Client: Which surface does this antibody Fv cover on its target, an aspartyl-phosphate phosphatase of the Spo0E family from Neobacillus niacini?

The target sequence is MDHTSSLLVSMAIQIKMKRNELLGLFEKNGLKDSKVLKCSQELDLLIYQVQLIQREINLLASQSYGEWGMSSGSVEHGKESIC

The starting heavy and light chains are VH: QVQLQESGPGLVKPSETLSLTCTVSGGSISGGFISWGWIRQPPGKGLEWIGSIFYDGSTFYNPSLKSRVTISVDTSKNQFSLKMNSMTAADTAVYYCARQVYRIIASGGVPLVTYFDYWGQGTLVTVSS VL: QSALTQPPSVSGAPGQRVAISCTGSSANIGSDDGVHWYQQLPRTAPKLLIYGNSNRPSGVPDRFSGSQSGTSASLVITGLQPEDEADYFCQSLDVSLYAEVFGTGTKVTVL

This is the structural model for those sequences.
Amino acid sequence: MDHTSSLLVSMAIQIKMKRNELLGLFEKNGLKDSKVLKCSQELDLLIYQVQLIQREINLLASQSYGEWGMSSGSVEHGKESIC
Amino acid sequence: QVQLQESGPGLVKPSETLSLTCTVSGGSISGGFISWGWIRQPPGKGLEWIGSIFYDGSTFYNPSLKSRVTISVDTSKNQFSLKMNSMTAADTAVYYCARQVYRIIASGGVPLVTYFDYWGQGTLVTVSS
Amino acid sequence: QSALTQPPSVSGAPGQRVAISCTGSSANIGSDDGVHWYQQLPRTAPKLLIYGNSNRPSGVPDRFSGSQSGTSASLVITGLQPEDEADYFCQSLDVSLYAEVFGTGTKVTVL
Repeated sequence: MDHTSSLLVSMAIQIKMKRNELLGLFEKNGLKDSKVLKCSQELDLLIYQVQLIQREINLLASQSYGEWGMSSGSVEHGKESIC
Repeated sequence: QVQLQESGPGLVKPSETLSLTCTVSGGSISGGFISWGWIRQPPGKGLEWIGSIFYDGSTFYNPSLKSRVTISVDTSKNQFSLKMNSMTAADTAVYYCARQVYRIIASGGVPLVTYFDYWGQGTLVTVSS
Repeated sequence: QSALTQPPSVSGAPGQRVAISCTGSSANIGSDDGVHWYQQLPRTAPKLLIYGNSNRPSGVPDRFSGSQSGTSASLVITGLQPEDEADYFCQSLDVSLYAEVFGTGTKVTVL
């Protein structure tokens, strides 16, 4: 069973979580606090991982002769999608 | 065109379990970047999201309802279902099934645009004491 | 109860402009994941009207427009028609709750 879409949605939610956590830590502790820096690094990693998965999805879609379901949803860089 | 139709009993006794099924037609329940959701609306009031399920079985639930809600999917029947335990009069509402769309923008803060593009007609569920 | 705040009602004459506000927080509208709008005609299911702040699905007239700024969003109806008399709901993802949240709803009355 293909888990790619649910995985990417879960990762996007985790990114939102981490951003909210980061803002809270920054307001309490300031920019140079080690917890703020660690949280920022974790957020950057999550964003990078989503971008890597998006590239793999886009590559597979360009090589595949089938459709990615009937959905109008997508992952795209910089803009809301195709469909 | 995708169409959704709710089915199930319109009357539930207090403390019992609500069981509803949504049948999807005009398209497959199996698809990327969509999920299948349940939303309810008490008479004369607003909308409350209950939860959503991907065709792979992954679920997301409203935290306020999570302890008594189970959503399931049967891809072979092109259906998904809602079970809600311990029903009370406060759960009297029109229950809708809907298709949830996801658009992930993989730049900046990674916006997750998600909304419900097709809705069933809704079914009134009354909890009688 | 995590609802986005909307005025209970707004009204206008045919041909006029009405605006519906939707107010939330940094955890929902302010997370910049998009605000979506639904039209609910009497005794019918909601219908998607606007998604991602300002995008209209096919078949939705351009007299409906949306915008978002900070923790608030707005739906504007220009050239108001009698068939626009309905309830309107905004919706946003709330990242602190991991929940879809809807607005309290606004009844639009066409005079």

Consultant: Mainly one face of the first helix. The heavy chain covers target L8, V9 and A12, and its CDR-H3 reaches I47 and Q51 on another helix. The light chain meets target I13 and K16. Every structure and every verdict on binding here comes from computation, with nothing measured. Numbering is sequential along each chain, rather than by an antibody scheme, and residues without "heavy" or "light" are the target's.

Client: How does a mutant with heavy G109->R and heavy L112->F fare? The glycine's backbone hydrogen-bonds to K16, and the leucine rests on A12.

Consultant: It ranks far worse than the parent sequence, the best design so far, and has no reliable pose. Arginine may repel K16, or the ring may crowd the helix.

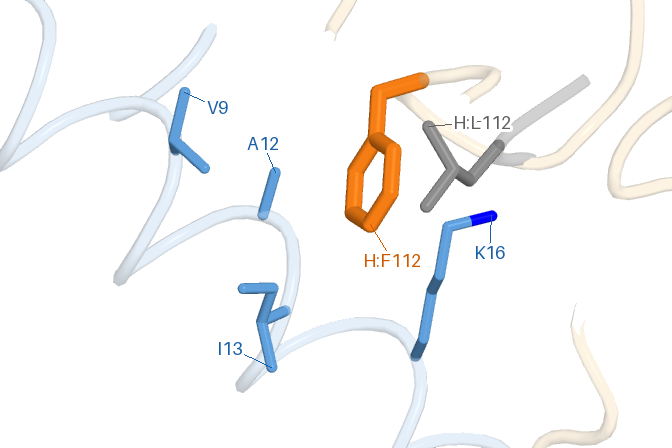
Heavy L112->F is shown near target V9, A12, I13 and K16, with the old side chain gray, the new one orange and target residues blue. These views use one predicted model apiece and draw its polar contacts as dashes; only those that persist from model to model count as bonds in the text.

Client: What about heavy A106->K with light S31->T? The alanine touches Q54 and Q51, bonding to Q51 through its backbone, while the serine grazes R19.

Consultant: Predicted affinity is about the same, so the parent sequence stays. Lysine only brushes Q54, and threonine finds no lasting partner. As the pose shifts, contacts gained elsewhere seem to offset those lost.

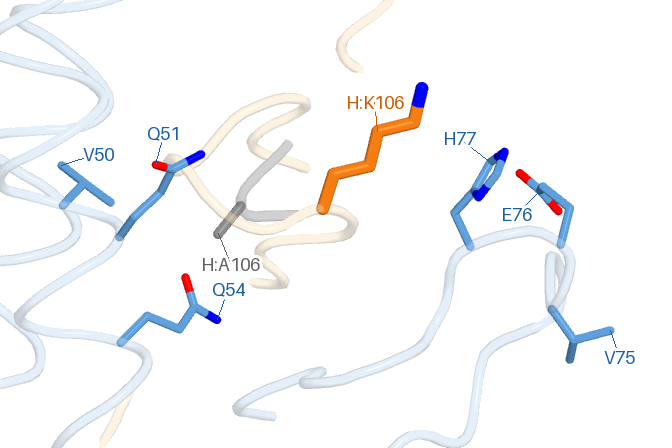
Heavy A106->K is shown with target V50, Q51 and Q54.

Client: Consider heavy D56->E, heavy I105->V and light Y51->N. The aspartate touches M1 and hydrogen-bonds to H3 and S6, the isoleucine skims E76 and G78, and the framework tyrosine has no regular contact.

Consultant: The ranking hardly moves, and none is kept. Glutamate still touches H3 and bonds to S6, perhaps enough to compensate for losing M1 and the H3 bond. The other new residues stay clear of the target.

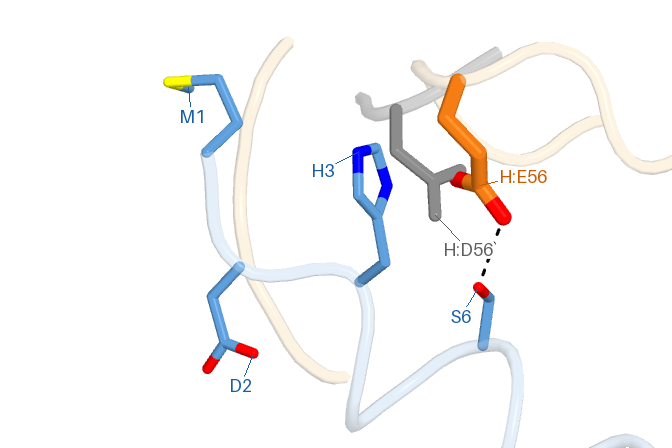
Heavy D56->E is shown with target M1, H3 and S6.

Client: And heavy G31->R with heavy Y115->R? Neither original residue holds a target contact.

Consultant: The modelled interface is essentially unchanged, so we keep the parent sequence. Neither arginine engages the target, which probably explains the indifference.

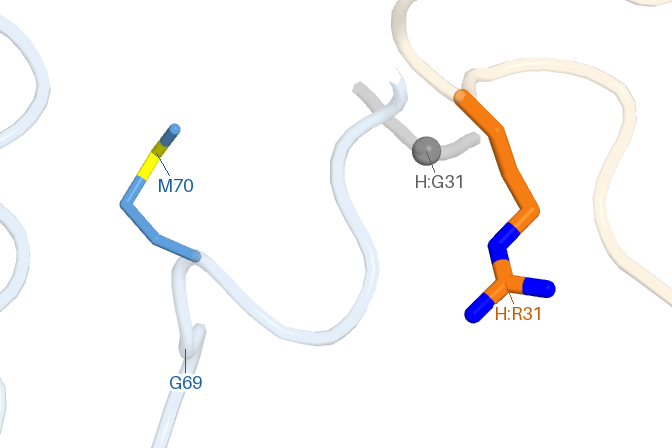
Heavy G31->R is shown with target G69 and M70.

Client: Suppose heavy G31->L accompanies heavy R103->N, where the arginine hydrogen-bonds to the backbone of S81.

Consultant: This mutant ranks better and becomes the parent sequence. Asparagine also bonds to S81, leucine makes no consistent contact, and the shifted pose loses the bond from heavy A106 to Q51. These contacts don't explain the gain.

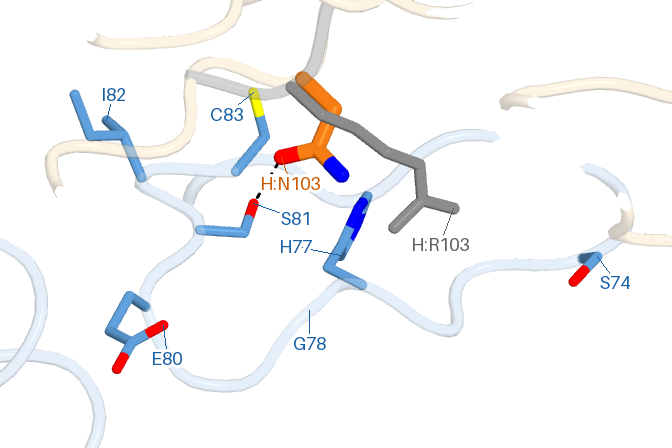
Heavy R103->N is shown with target H77, E80 and S81.

Client: What happens with heavy F54->L and heavy Y55->H? The phenylalanine lies against S6 and V9, and the tyrosine touches M1 and bonds to the backbone of D2.

Consultant: Predicted affinity is lower, so both are dropped. Leucine retains only V9, while histidine touches D2 and bonds to S6. Heavy F33 and heavy D56 lose their bonds to S5 and H3, suggesting a looser hold on the start of the helix.

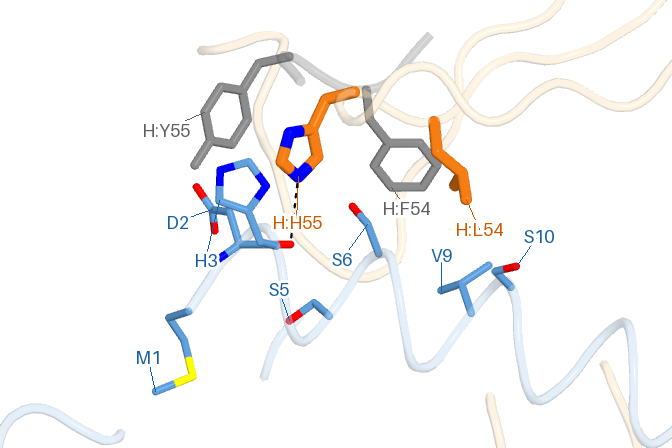
Heavy F54->L and heavy Y55->H are shown with target M1, D2, S6 and V9.

Client: How about heavy L112->R, heavy D117->T and light Y51->F? Only the leucine has steady contacts, with V9 and A12.

Consultant: By the model, this is much less likely to bind, and no dependable pose emerges. A positive charge on a nonpolar patch near K16 is a plausible cause, though the other swaps may contribute.

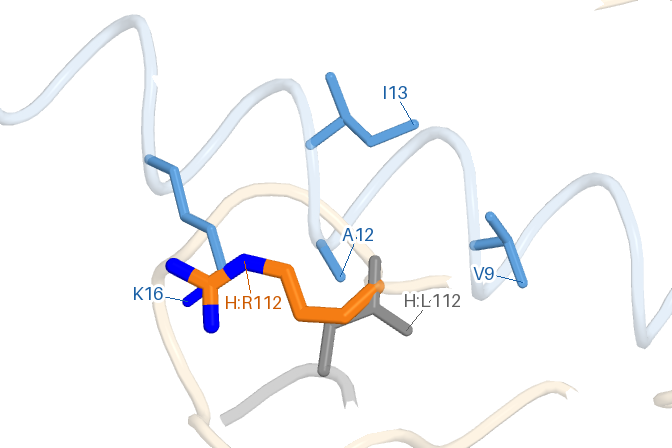
Heavy L112->R is laid onto the parent sequence's pose beside target V9, A12 and K16.

Client: Take heavy I105->H with heavy A106->M. The isoleucine now grazes E80 and S81, and the alanine meets Q54 and I82.

Consultant: They rank level with the parent sequence, which stands. Methionine reaches V50, Q54 and V75, while histidine brushes S74 and V75. This edge apparently has room for a long side chain without rewarding it.

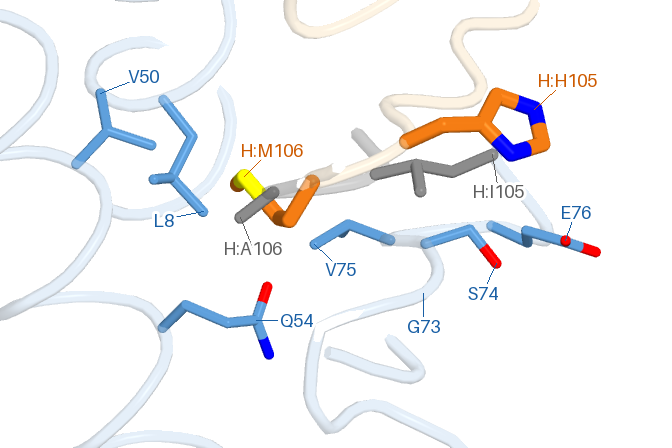
Heavy A106->M and heavy I105->H are shown with target V50, Q54, S74 and V75.

Client: What of heavy G32->Y with heavy F54->Y? The glycine just reaches S5, and the phenylalanine covers S6 and V9.

Consultant: The mutant ranks far worse, with no trustworthy placement. A ring replacing glycine could crowd the helix, or the added hydroxyl at heavy 54 could be buried without a partner.

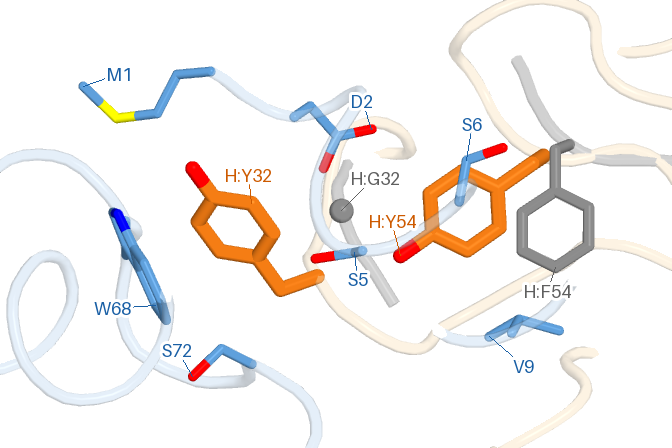
Heavy G32->Y and heavy F54->Y are shown with target S5, S6 and V9.

Client: And heavy F54->V with heavy N103->T, replacing that same ring and the asparagine bonded to S81?

Consultant: Predicted affinity is much lower, and the model cannot settle on a complex. Valine may be too short to cover S6 and V9, although threonine could also disturb CDR-H3.

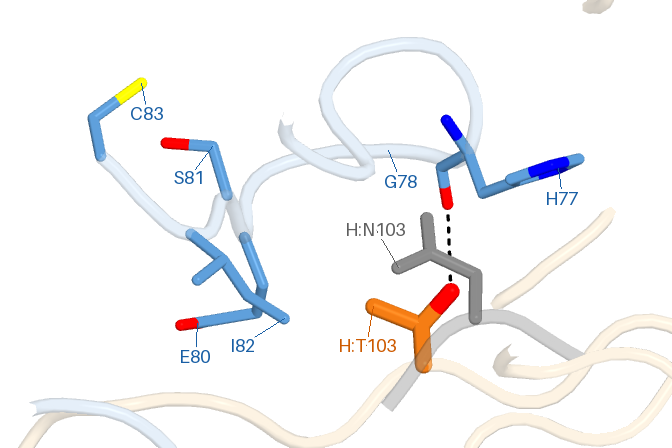
Heavy N103->T is shown with target H77, E80 and S81.

Client: Where do heavy R99->S and light S96->H lead? The arginine has no stable target contact, and the serine skims N20.

Consultant: To a far worse ranking and an uncertain pose. The contacts offer little explanation, but heavy R99, at the base of CDR-H3, may support that loop's shape.

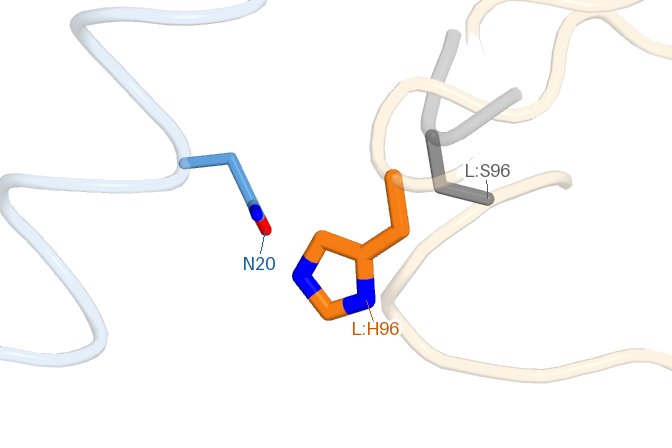
Light S96->H is shown with target N20.

Client: Now heavy F60->L, heavy P111->Y and heavy L112->M. The phenylalanine sits against I13, the proline grazes K16, and the leucine covers V9 and A12.

Consultant: The modelled interface improves, and all three enter the parent sequence. Methionine spans V9, A12, I13 and K16, with a backbone bond to K16. Tyrosine meets R19, while the new leucine only brushes I13. Heavy V110 switches its backbone bond from K16 to R19, and heavy A106 regains its bond to Q51. Flexible, nonpolar methionine plausibly follows the helix well, but no swap can take sole credit.

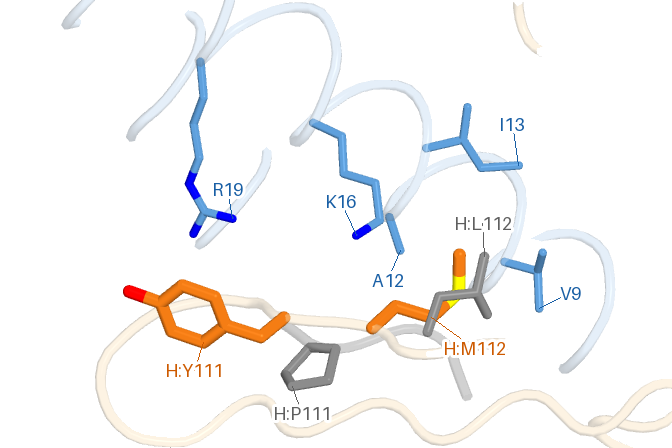
Heavy L112->M and heavy P111->Y are shown with target V9, A12, I13, K16 and R19.

Client: What about heavy G108->P and light V95->L? The glycine lightly touches Q51, and the valine lies against K16 and N20.

Consultant: By the model, binding is about as likely as before, so neither is kept. Proline's backbone bonds to Q51, leucine trades N20 for M17, and light S31 loses a bond to N20. It looks like an even exchange.

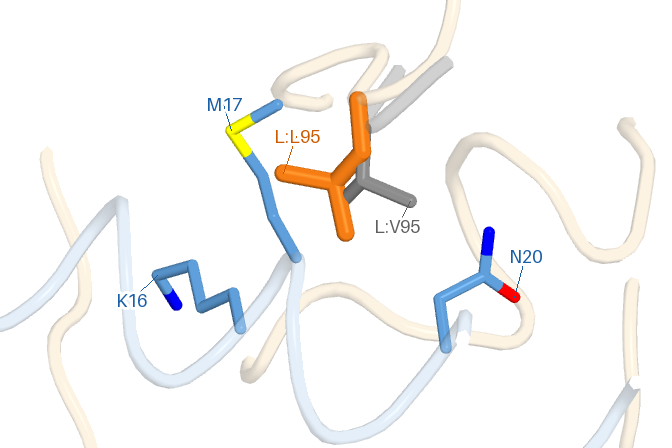
Light V95->L is shown with target K16, M17 and N20.

Client: Consider heavy G32->D with light Y98->N. The glycine skims S5 and H77, and the tyrosine covers I13 and M17.

Consultant: Predicted affinity is higher, making this the parent sequence. Aspartate settles against S5, despite the like charge of D2 nearby, and asparagine keeps only M17. In the shifted pose, R19 gains a salt bridge with light D33 and a bond to the backbone of light S31. Those indirect gains may be the reason.

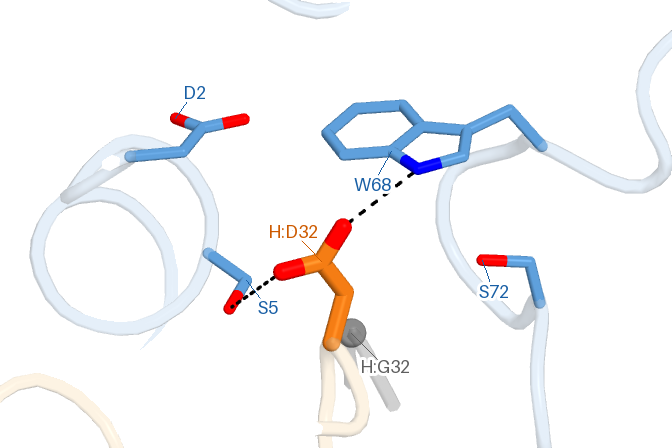
Heavy G32->D is shown with target D2 and S5.

Client: How do heavy I34->R, heavy R99->W and heavy A106->P do? The first two graze G73, and the alanine's backbone bonds to Q51.

Consultant: They rank far worse, leaving no credible pose. Proline lacks an amide hydrogen and restricts the backbone, which might disrupt the Q51 bond. Losing heavy R99 or adding charge at heavy 34 could matter just as much.

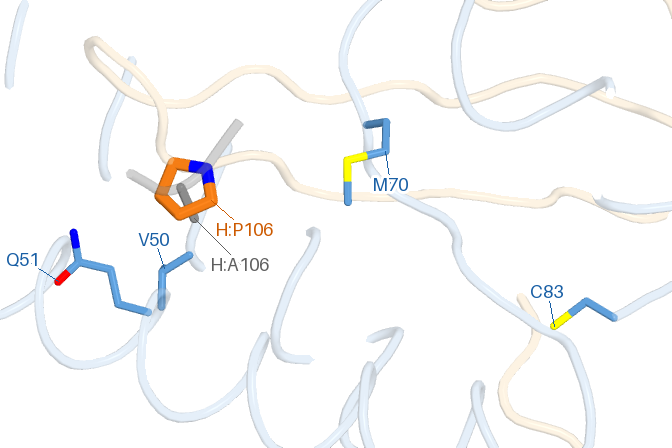
Heavy A106->P is shown with target V50 and Q51.

Client: And light L93->Y with light V95->W? The leucine touches I13 and K16, and the valine K16, M17 and N20.

Consultant: The modelled interface deteriorates sharply. Tyrosine only glances off I13, tryptophan loses M17, and heavy V110 bonds to K16 instead of R19. The rings may be too bulky for the light chain's seat on the helix.

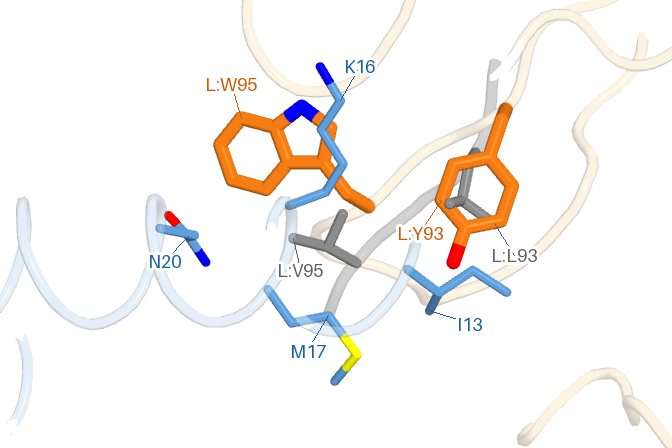
Light V95->W and light L93->Y are shown with target I13, K16, M17 and N20.

Client: What about heavy F54->M, heavy V110->I and heavy Y118->W? The phenylalanine meets S6 and V9, and the tyrosine has no regular partner. The valine nestles among A12, I15, I47 and V50, its backbone bonded to R19.

Consultant: This mutant ranks much worse. Methionine keeps S6 and V9, and tryptophan stays off the target. Isoleucine loses I47 and bonds to K16 instead of R19, while heavy M112 loses V9 and K16. The extra methyl group may unseat the loop from between the helices, though that swap isn't isolated.

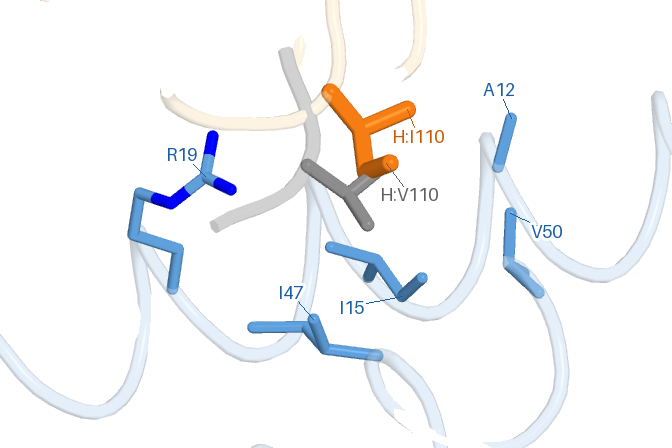
Heavy V110->I is shown with target A12, I15, R19, I47 and V50.

Client: Take heavy N103->G and heavy I104->L. The asparagine now rests on H77, and the isoleucine on L8 and V9.

Consultant: The model finds binding far less likely and gives no firm pose. Glycine could slacken CDR-H3, and leucine's different branching could spoil the fit against the helix.

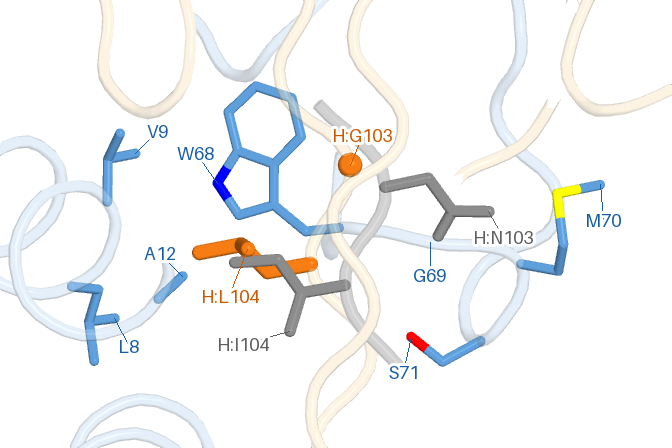
Heavy I104->L and heavy N103->G are shown with target L8, V9 and A12.

Client: Which design comes out best overall?

Consultant: The one carrying heavy G31->L, G32->D, F60->L, R103->N, P111->Y and L112->M, plus light Y98->N. It ranks far better than the start, with a confidently predicted interface.

Its sequence is VH: QVQLQESGPGLVKPSETLSLTCTVSGGSISLDFISWGWIRQPPGKGLEWIGSIFYDGSTLYNPSLKSRVTISVDTSKNQFSLKMNSMTAADTAVYYCARQVYNIIASGGVYMVTYFDYWGQGTLVTVSS VL: QSALTQPPSVSGAPGQRVAISCTGSSANIGSDDGVHWYQQLPRTAPKLLIYGNSNRPSGVPDRFSGSQSGTSASLVITGLQPEDEADYFCQSLDVSLNAEVFGTGTKVTVL

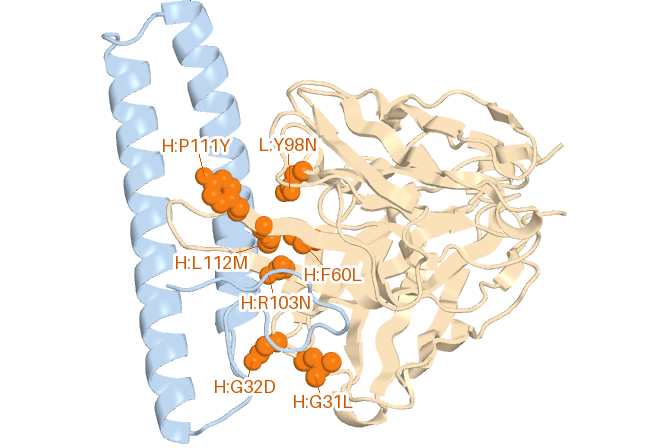
The whole final complex is shown with the target pale blue, the binder pale orange and side chains that differ from the start as orange spheres.

Client: So what does this target want from a binder?

Consultant: The predictions favor close-fitting nonpolar side chains along the first helix: heavy F33 and heavy I104 at L8, heavy F54 at V9, and flexible heavy M112 across V9, A12 and K16. Compact heavy V110 suits the space by I15, I47 and V50, and medium aliphatic residues suit light 93 and 95.

Around that core, they favor polar partners: heavy D56 for H3 and S6, light D32 and light D33 for positive K16, and light D33 and light S31 for R19.

They disfavor arginine or an aromatic ring at heavy 112, paired rings at light 93 and 95, and replacing heavy F54 or heavy R99. Those swaps all come with others, so each warning is an inference. Extra bulk at heavy 106 is tolerated but brings no predicted gain.